Q: The target is a DUF4406 domain-containing protein from Planctomycetota, with this sequence: MAVKVVYVAGAYRAETEWGVVQNIRHAEAVALDIWKLGAMAICPHKNTAHFGGTLPDEVWLQGDLELVRRSDAVCCVAGWDESRGARGEVALARQLSIPVFFSTQEVQAWLSSA

The starting minibinder is: SEALRRRLEEEMERRIAEAKEEVLERAEEAGLDEEPFIRDFRELEAYHRAFQKALPPELAAELLREYVEEVEEKFERALQ

Here is the predicted structure of the unmutated complex.
Amino acid sequence: MAVKVVYVAGAYRAETEWGVVQNIRHAEAVALDIWKLGAMAICPHKNTAHFGGTLPDEVWLQGDLELVRRSDAVCCVAGWDESRGARGEVALARQLSIPVFFSTQEVQAWLSSA
Amino acid sequence: SEALRRRLEEEMERRIAEAKEEVLERAEEAGLDEEPFIRDFRELEAYHRAFQKALPPELAAELLREYVEEVEEKFERALQ
Repeated sequence: MAVKVVYVAGAYRAETEWGVVQNIRHAEAVALDIWKLGAMAICPHKNTAHFGGTLPDEVWLQGDLELVRRSDAVCCVAGWDESRGARGEVALARQLSIPVFFSTQEVQAWLSSA
Repeated sequence: SEALRRRLEEEMERRIAEAKEEVLERAEEAGLDEEPFIRDFRELEAYHRAFQKALPPELAAELLREYVEEVEEKFERALQ
């Protein structure tokens, strides 16, 4: 594939609606930086924002894991390791030997080495 | 194998149910607010259902075991 696909793994849920908004904004910032590097970013936080309660939660979780499976790499947002969802995504990526990065600088280096 | 997948799924379902029963019963007895733990177990049940379909069974069981233990540890800290 000519354009690399990078999945952004980070927290979504929070105790307050404002916390959820902040989690989405943090993920968006990482996603935008990846786009600026010349890859495409999947930001799941934007994909299903505001959909909570319309279907069982496992539906969103399953979809996100499928997106990880189809990605060239995963890039983690700071604080990802406190998120069970993000930890599951990273675990799947590692099982499938999909590279996992913890900064957009690492993504940049990876893109340059291709 | 399908037999291994079913066994691990049943084991994790049982493990989550046992933890939920114990934590909620003991939280009630201690007079703790149960809502955070009810929410935690609802989330664990959703992860169990998602992981059954999306992850290799050994990896799913490993992650779920970790998550259950984290909820149990959170509860024990709340008792102190």

A: All structures and binding effects here are inferred by computation, not observed in experiments.

Q: What happens in the first round, with Pro56Gln in the binder's loop between helices 2 and 3, and Glu69Ala in helix 3?

A: Predicted affinity rises, and this becomes the parent sequence. Pro56 only rests against the target's Gln95, while Gln56 adds a backbone hydrogen bond to it, plausibly because it has the backbone NH that proline lacks. The binder's Ala54 also switches its backbone bond from target Arg69 to Gln95. Binder position 69 makes no steady contact either way, though its contribution cannot be separated.

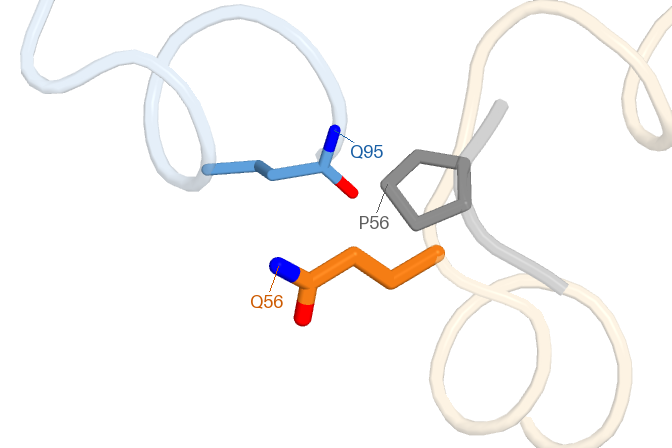
Pro56Gln beside target Gln95, with the old side chain gray, the new one orange and target residues blue. These views use one predicted model apiece and draw its polar contacts as dashes; the text follows the consensus of the predictions, so the two can differ.

Q: What about Ala46Ser and Ala54Val, both in helix 2?

A: Predicted affinity holds about level, so the parent sequence stays. Ser46 keeps contact with the target's Glu58 but loses Asp57. The larger Val54 reaches target Leu92 as well as Leu65, yet that extra hydrophobic contact brings the pair no net benefit.

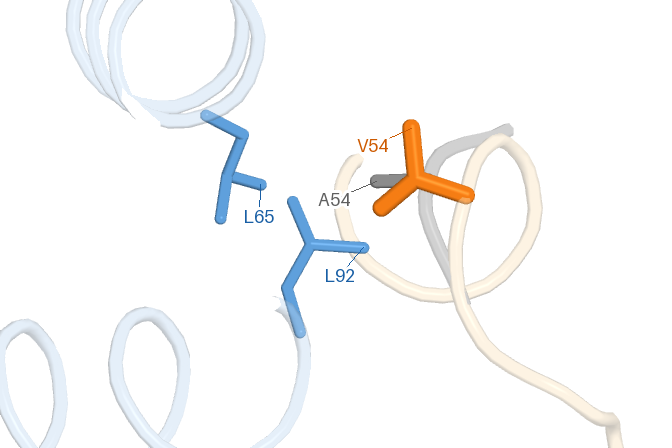
Ala54Val with target Leu65 and Leu92.

Q: Next come Tyr47Ala in helix 2 and Val71His in helix 3.

A: Predicted affinity falls sharply, and the variant cannot be placed reliably on the target. In the parent sequence, Tyr47 lies against the target's Leu61, Arg84 and Gly85 and hydrogen-bonds to the Gly85 backbone, whereas Val71 only grazes Arg84. Removing the large ring seems the likelier cause.

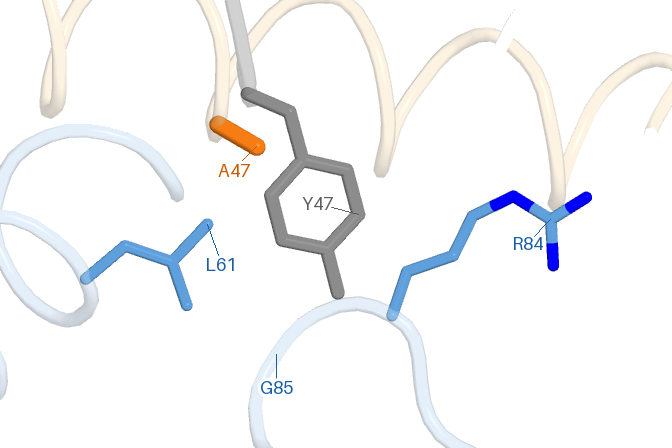
Tyr47Ala with target Leu61, Arg84 and Gly85.

Q: How do Ala50Gly in helix 2 and Leu63Ile in helix 3 fare?

A: Predicted affinity drops steeply. Ala50 sits against the target's Leu61, and glycine leaves only glancing contacts there. Binder residue 63 hardly reaches target Ala91 in either form. Glycine both removes a methyl group and tends to destabilize helices, making it the stronger suspect.

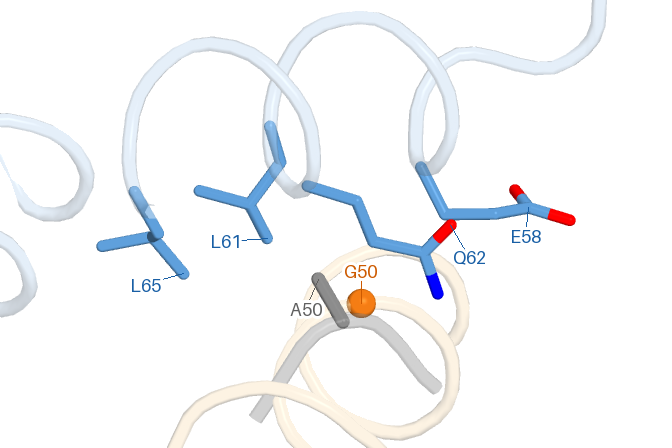
Ala50Gly with target Glu58, Leu61, Gln62 and Leu65.

Q: And Ala46Val, with Leu59Val in helix 3?

A: There is little change in predicted affinity, and neither is kept. Val46 meets the target's Asp57 and Glu58 as alanine does, while the shorter Val59 nearly loses target Ala91. The binder's Leu55 picks up Ala91 and its Lys53 forms a salt bridge with target Glu58, perhaps compensating.

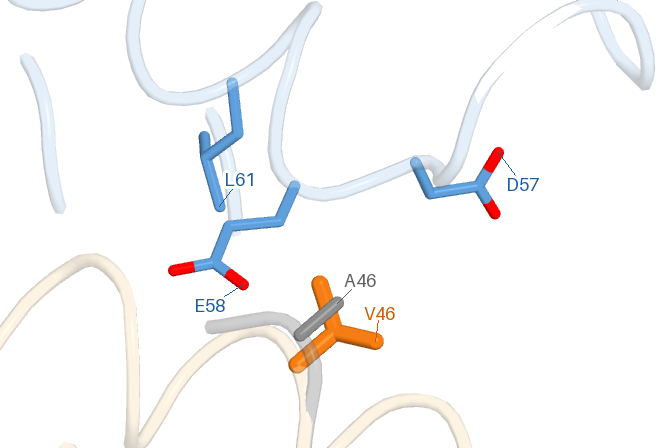
Ala46Val with target Asp57, Glu58 and Leu61.

Q: What follows from Leu55Arg in the loop, together with Leu59Ile?

A: A large fall in predicted affinity. Leu55 nestles against the target's Leu92, but Arg55 finds no steady partner, and Ile59 shifts from target Ala91 to Gln95. Both backbone bonds to Gln95 disappear. A charged residue probably suits this hydrophobic patch poorly and unsettles the loop.

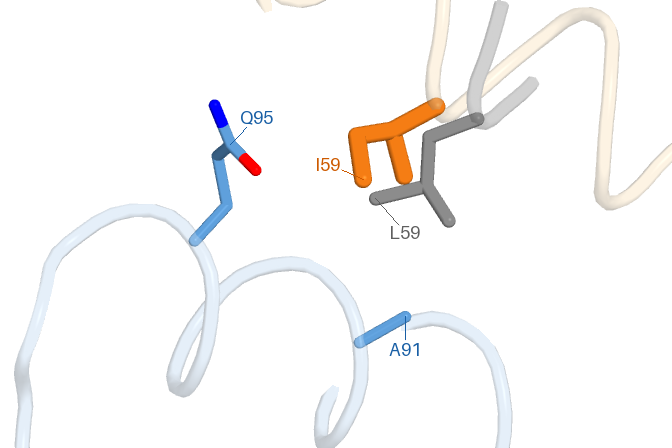
Leu59Ile with target Ala91 and Gln95.

Q: Suppose the mutations are Tyr47Trp and Leu55Asn.

A: Predicted affinity falls. Trp47 keeps the target's Leu61 and Gly85 and reaches Leu65, but gives up Arg84 and the hydrogen bond to Gly85. Polar Asn55 loses target Leu92, and the backbone bonds to Gln95 vanish again, suggesting that Leu55 helps seat the loop.

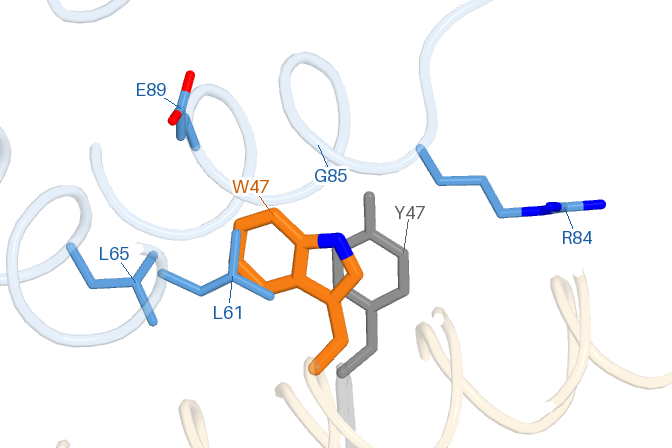
Tyr47Trp with target Leu61, Leu65, Arg84 and Gly85.

Q: What do Arg49Gln in helix 2 and Tyr67Arg in helix 3 do?

A: They send predicted affinity far down. Gln49 still touches the target's Glu58 but cannot form arginine's salt bridge. Arg67 stays against target Arg84, losing tyrosine's hydrogen bond to that backbone and its contact with Arg87. A positive charge beside two target arginines is plausibly costly.

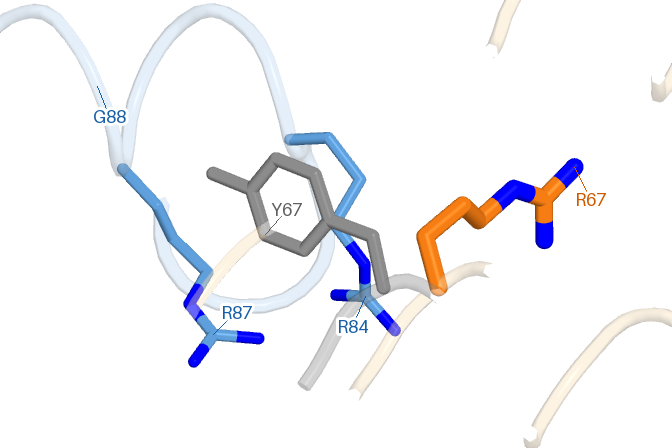
Tyr67Arg with target Arg84, Arg87 and Gly88.

Q: How about Glu43Asn in helix 2 with Glu70Ala in helix 3?

A: Predicted affinity falls a long way. Glu43 forms a salt bridge with the target's Arg84, and Glu70 with both Arg84 and Arg87. The neutral replacements barely reach the target. These arginines appear to need acidic partners, although the pair does not show which glutamate matters more.

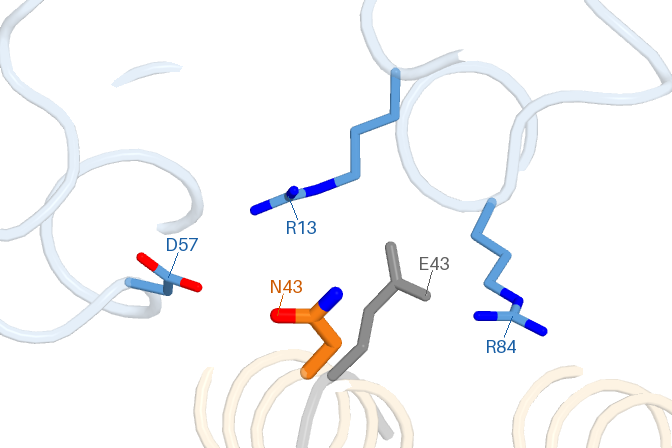
Glu43Asn with target Arg13, Asp57 and Arg84.

Q: Ala46Val returns, now with Glu70Arg. What is the result?

A: Predicted affinity is much lower. Val46 retains the target's Asp57 and Glu58, while Arg70 replaces its salt bridges with a like charge near target Arg87. Since Val46 is tolerated alongside Val59, the charge reversal is the likely cause.

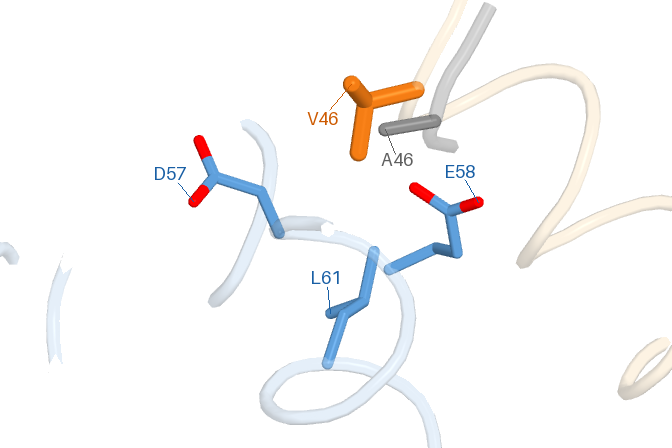
Ala46Val beside target Asp57, Glu58 and Leu61.

Q: What comes of Leu59Glu and Glu70Trp?

A: Predicted affinity falls heavily. Glu59 still touches the target's Ala91, but brings a charge to a nonpolar contact. Trp70 only brushes target Arg84, and the binder's Tyr67 loses target Arg87. Bulk apparently cannot replace the salt bridges, though either mutation may contribute.

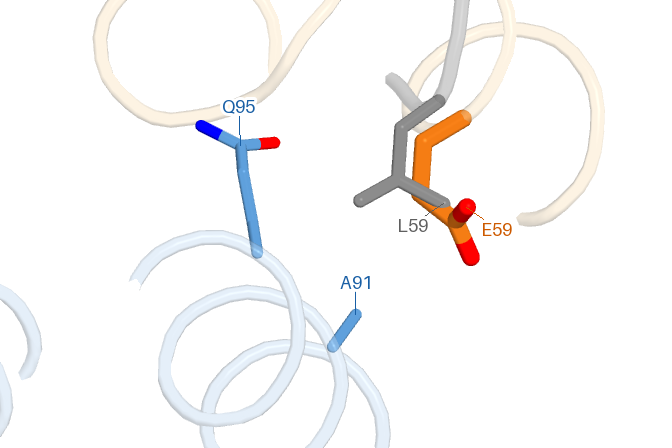
Leu59Glu with target Ala91 and Gln95.

Q: And Gln56Phe with Glu70Ser?

A: Predicted affinity plunges, and no dependable bound arrangement emerges, so new contacts cannot be read. In the parent sequence, Gln56 holds the target's Gln95 and Glu70 pairs with target Arg84 and Arg87. Losing that acid fits the earlier rounds, leaving phenylalanine's own effect unclear.

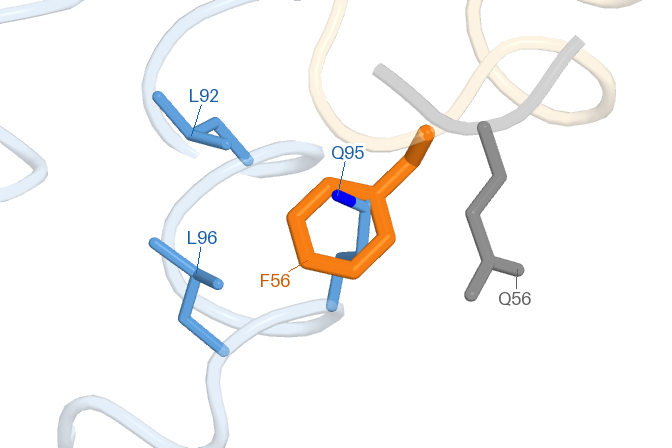
Gln56Phe near target Leu92, Gln95 and Leu96, with the variant laid onto the parent sequence's pose.

Q: What about Leu63Ile with Tyr67Phe?

A: Predicted affinity is essentially unchanged, and the parent sequence stands. Phe67 lies against the target's Arg84 and Arg87 without tyrosine's hydrogen bond, so the hydroxyl looks dispensable. Ile63 still just skims target Ala91. Its tolerance here points further toward Gly50 as the problem in their shared round.

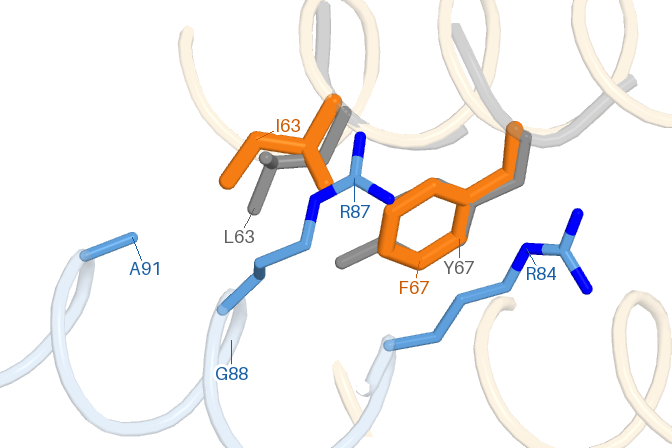
Tyr67Phe and Leu63Ile with target Arg84, Arg87, Gly88 and Ala91.

Q: How does the binder respond to Tyr47Leu and Tyr67Met?

A: Predicted affinity rises, and both mutations enter the parent sequence. Leu47 keeps the target's Leu61 and Arg84, and Met67 keeps Arg84 and Arg87, though both tyrosine hydrogen bonds go. Target Arg84 gains a salt bridge with the binder's Asp40 and closer contact with its Glu43, while losing the bridge to its Glu70. Slimmer hydrophobic side chains may let the arginine settle better, but neither mutation can be credited alone.

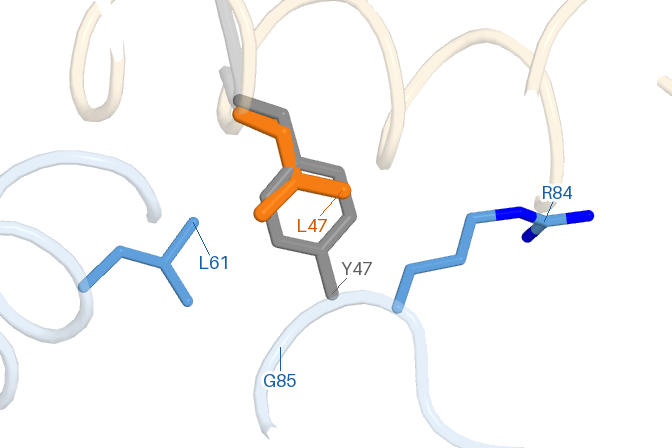
Tyr47Leu with target Leu61, Arg84 and Gly85.

Q: On that parent sequence, what do Ala46Lys and Phe51Ala in helix 2 do?

A: Predicted affinity falls sharply. Lys46 forms a salt bridge with the target's Asp57 but also comes near positively charged Arg13. Phe51 covers target Gly88, which Ala51 cannot reach, and the binder's Leu47 loses target Leu61. Repulsion, lost hydrophobic packing or both could be responsible.

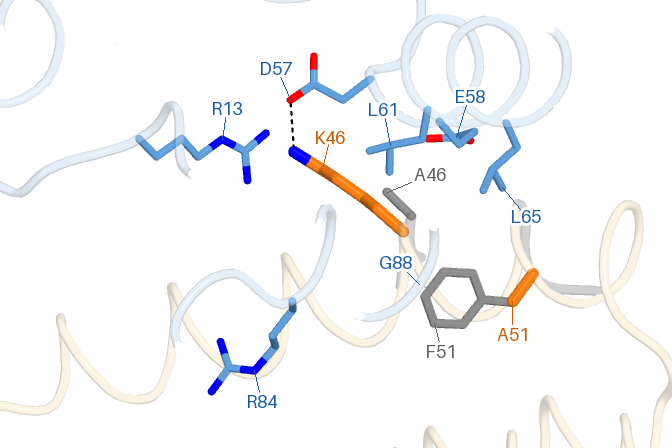
Ala46Lys and Phe51Ala with target residues including Arg13, Asp57, Leu61 and Gly88.

Q: And Ala46Leu with Arg49Asn?

A: Predicted affinity stays about the same, so neither is carried forward. Leu46 touches the target's Asp57 but no longer Glu58. Asn49 touches Glu58 without a salt bridge. That bridge therefore seems optional, which suggests Arg67 is the main liability in the earlier round with Gln49.

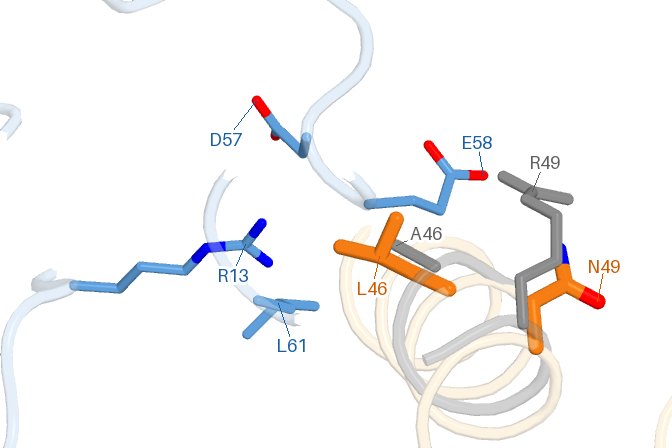
Ala46Leu and Arg49Asn with target Arg13, Asp57, Glu58 and Leu61.

Q: What happens with Leu63Glu and Glu70Asp?

A: Predicted affinity drops steeply. Asp70 keeps the salt bridge to the target's Arg87, and Glu63 meets target Ala91 more fully than leucine does, so the contacts do not explain the loss. Burying a charge at 63 or shortening the acid at 70 could be costly.

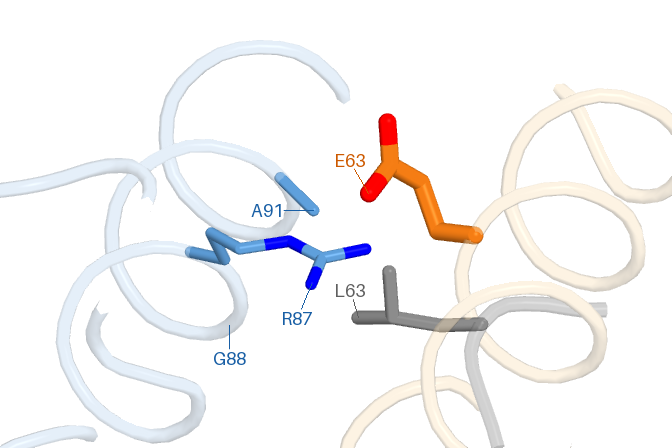
Leu63Glu with target Arg87, Gly88 and Ala91.

Q: What about Leu55Arg and Gln56Asn, side by side in the loop?

A: Predicted affinity falls far, and the binder shifts on the target. Arg55 trades the target's Leu92 for hydrogen bonds with Gln95 and Ser97, while Asn56 keeps only its backbone bond to Gln95. The binder's Ala46 and Leu47 lose contacts, and its Arg39 approaches target Arg13. New polar bonds seem a poor exchange for leucine's hydrophobic contact.

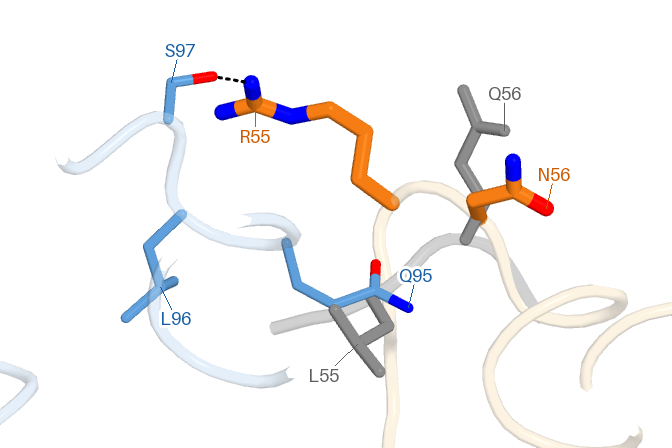
Leu55Arg and Gln56Asn with target Gln95, Leu96 and Ser97, the old binder laid onto the new pose.

Q: How do Gln56Leu and Leu63Tyr fare?

A: Predicted affinity falls. Leu56 preserves both the backbone bond and the packing with the target's Gln95, and Tyr63 rests on target Ala91, which leucine only grazes. These contacts offer no clear reason for the decline.

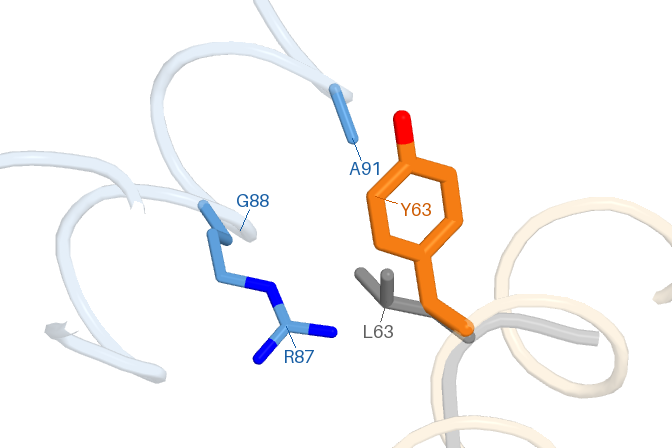
Leu63Tyr with target Arg87, Gly88 and Ala91.

Q: Which design is best overall?

A: The one carrying Pro56Gln, Glu69Ala, Tyr47Leu and Tyr67Met. Its predicted affinity is far above that of the starting design, and its interface is modelled with confidence. Its sequence is: SEALRRRLEEEMERRIAEAKEEVLERAEEAGLDEEPFIRDFRELEALHRAFQKALQPELAAELLREMVAEVEEKFERALQ

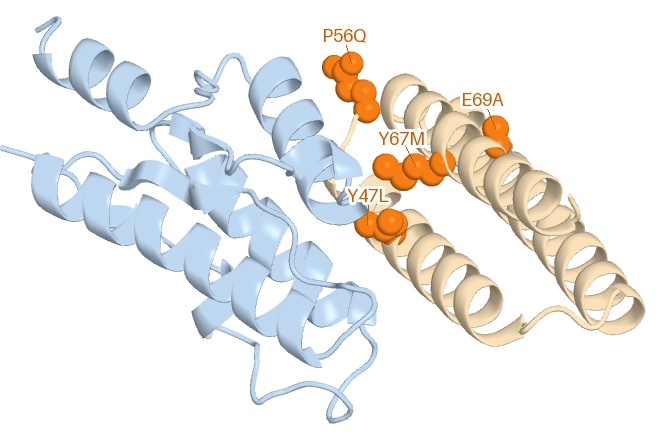
The final complex, with the target pale blue, the binder pale orange and side chains that differ from the start as orange spheres.

Q: What does this target want from a binder?

A: The predictions favor a hydrophobic center with acids facing the target's arginines. Binder Leu47 and Ala50 cover target Leu61, Phe51 covers Gly88, and Ala54, Leu55 and Leu59 meet Leu65, Leu92 and Ala91, respectively. Leu47 and Met67 lie along target Arg84, and together they outdo the tyrosines. Binder Asp40 and Glu43 pair with target Arg84 and Glu70 with Arg87, while the backbone of binder Gln56 bonds to target Gln95.

Binder position 46 appears to accept several uncharged side chains, and the salt bridge from 49 looks optional. Because mutations come in pairs, the cautions are inferences: avoid replacing Glu70, putting positive charge near the target's arginines, shrinking 47 or 51 to alanine, placing glycine at 50, or making 55 polar or charged.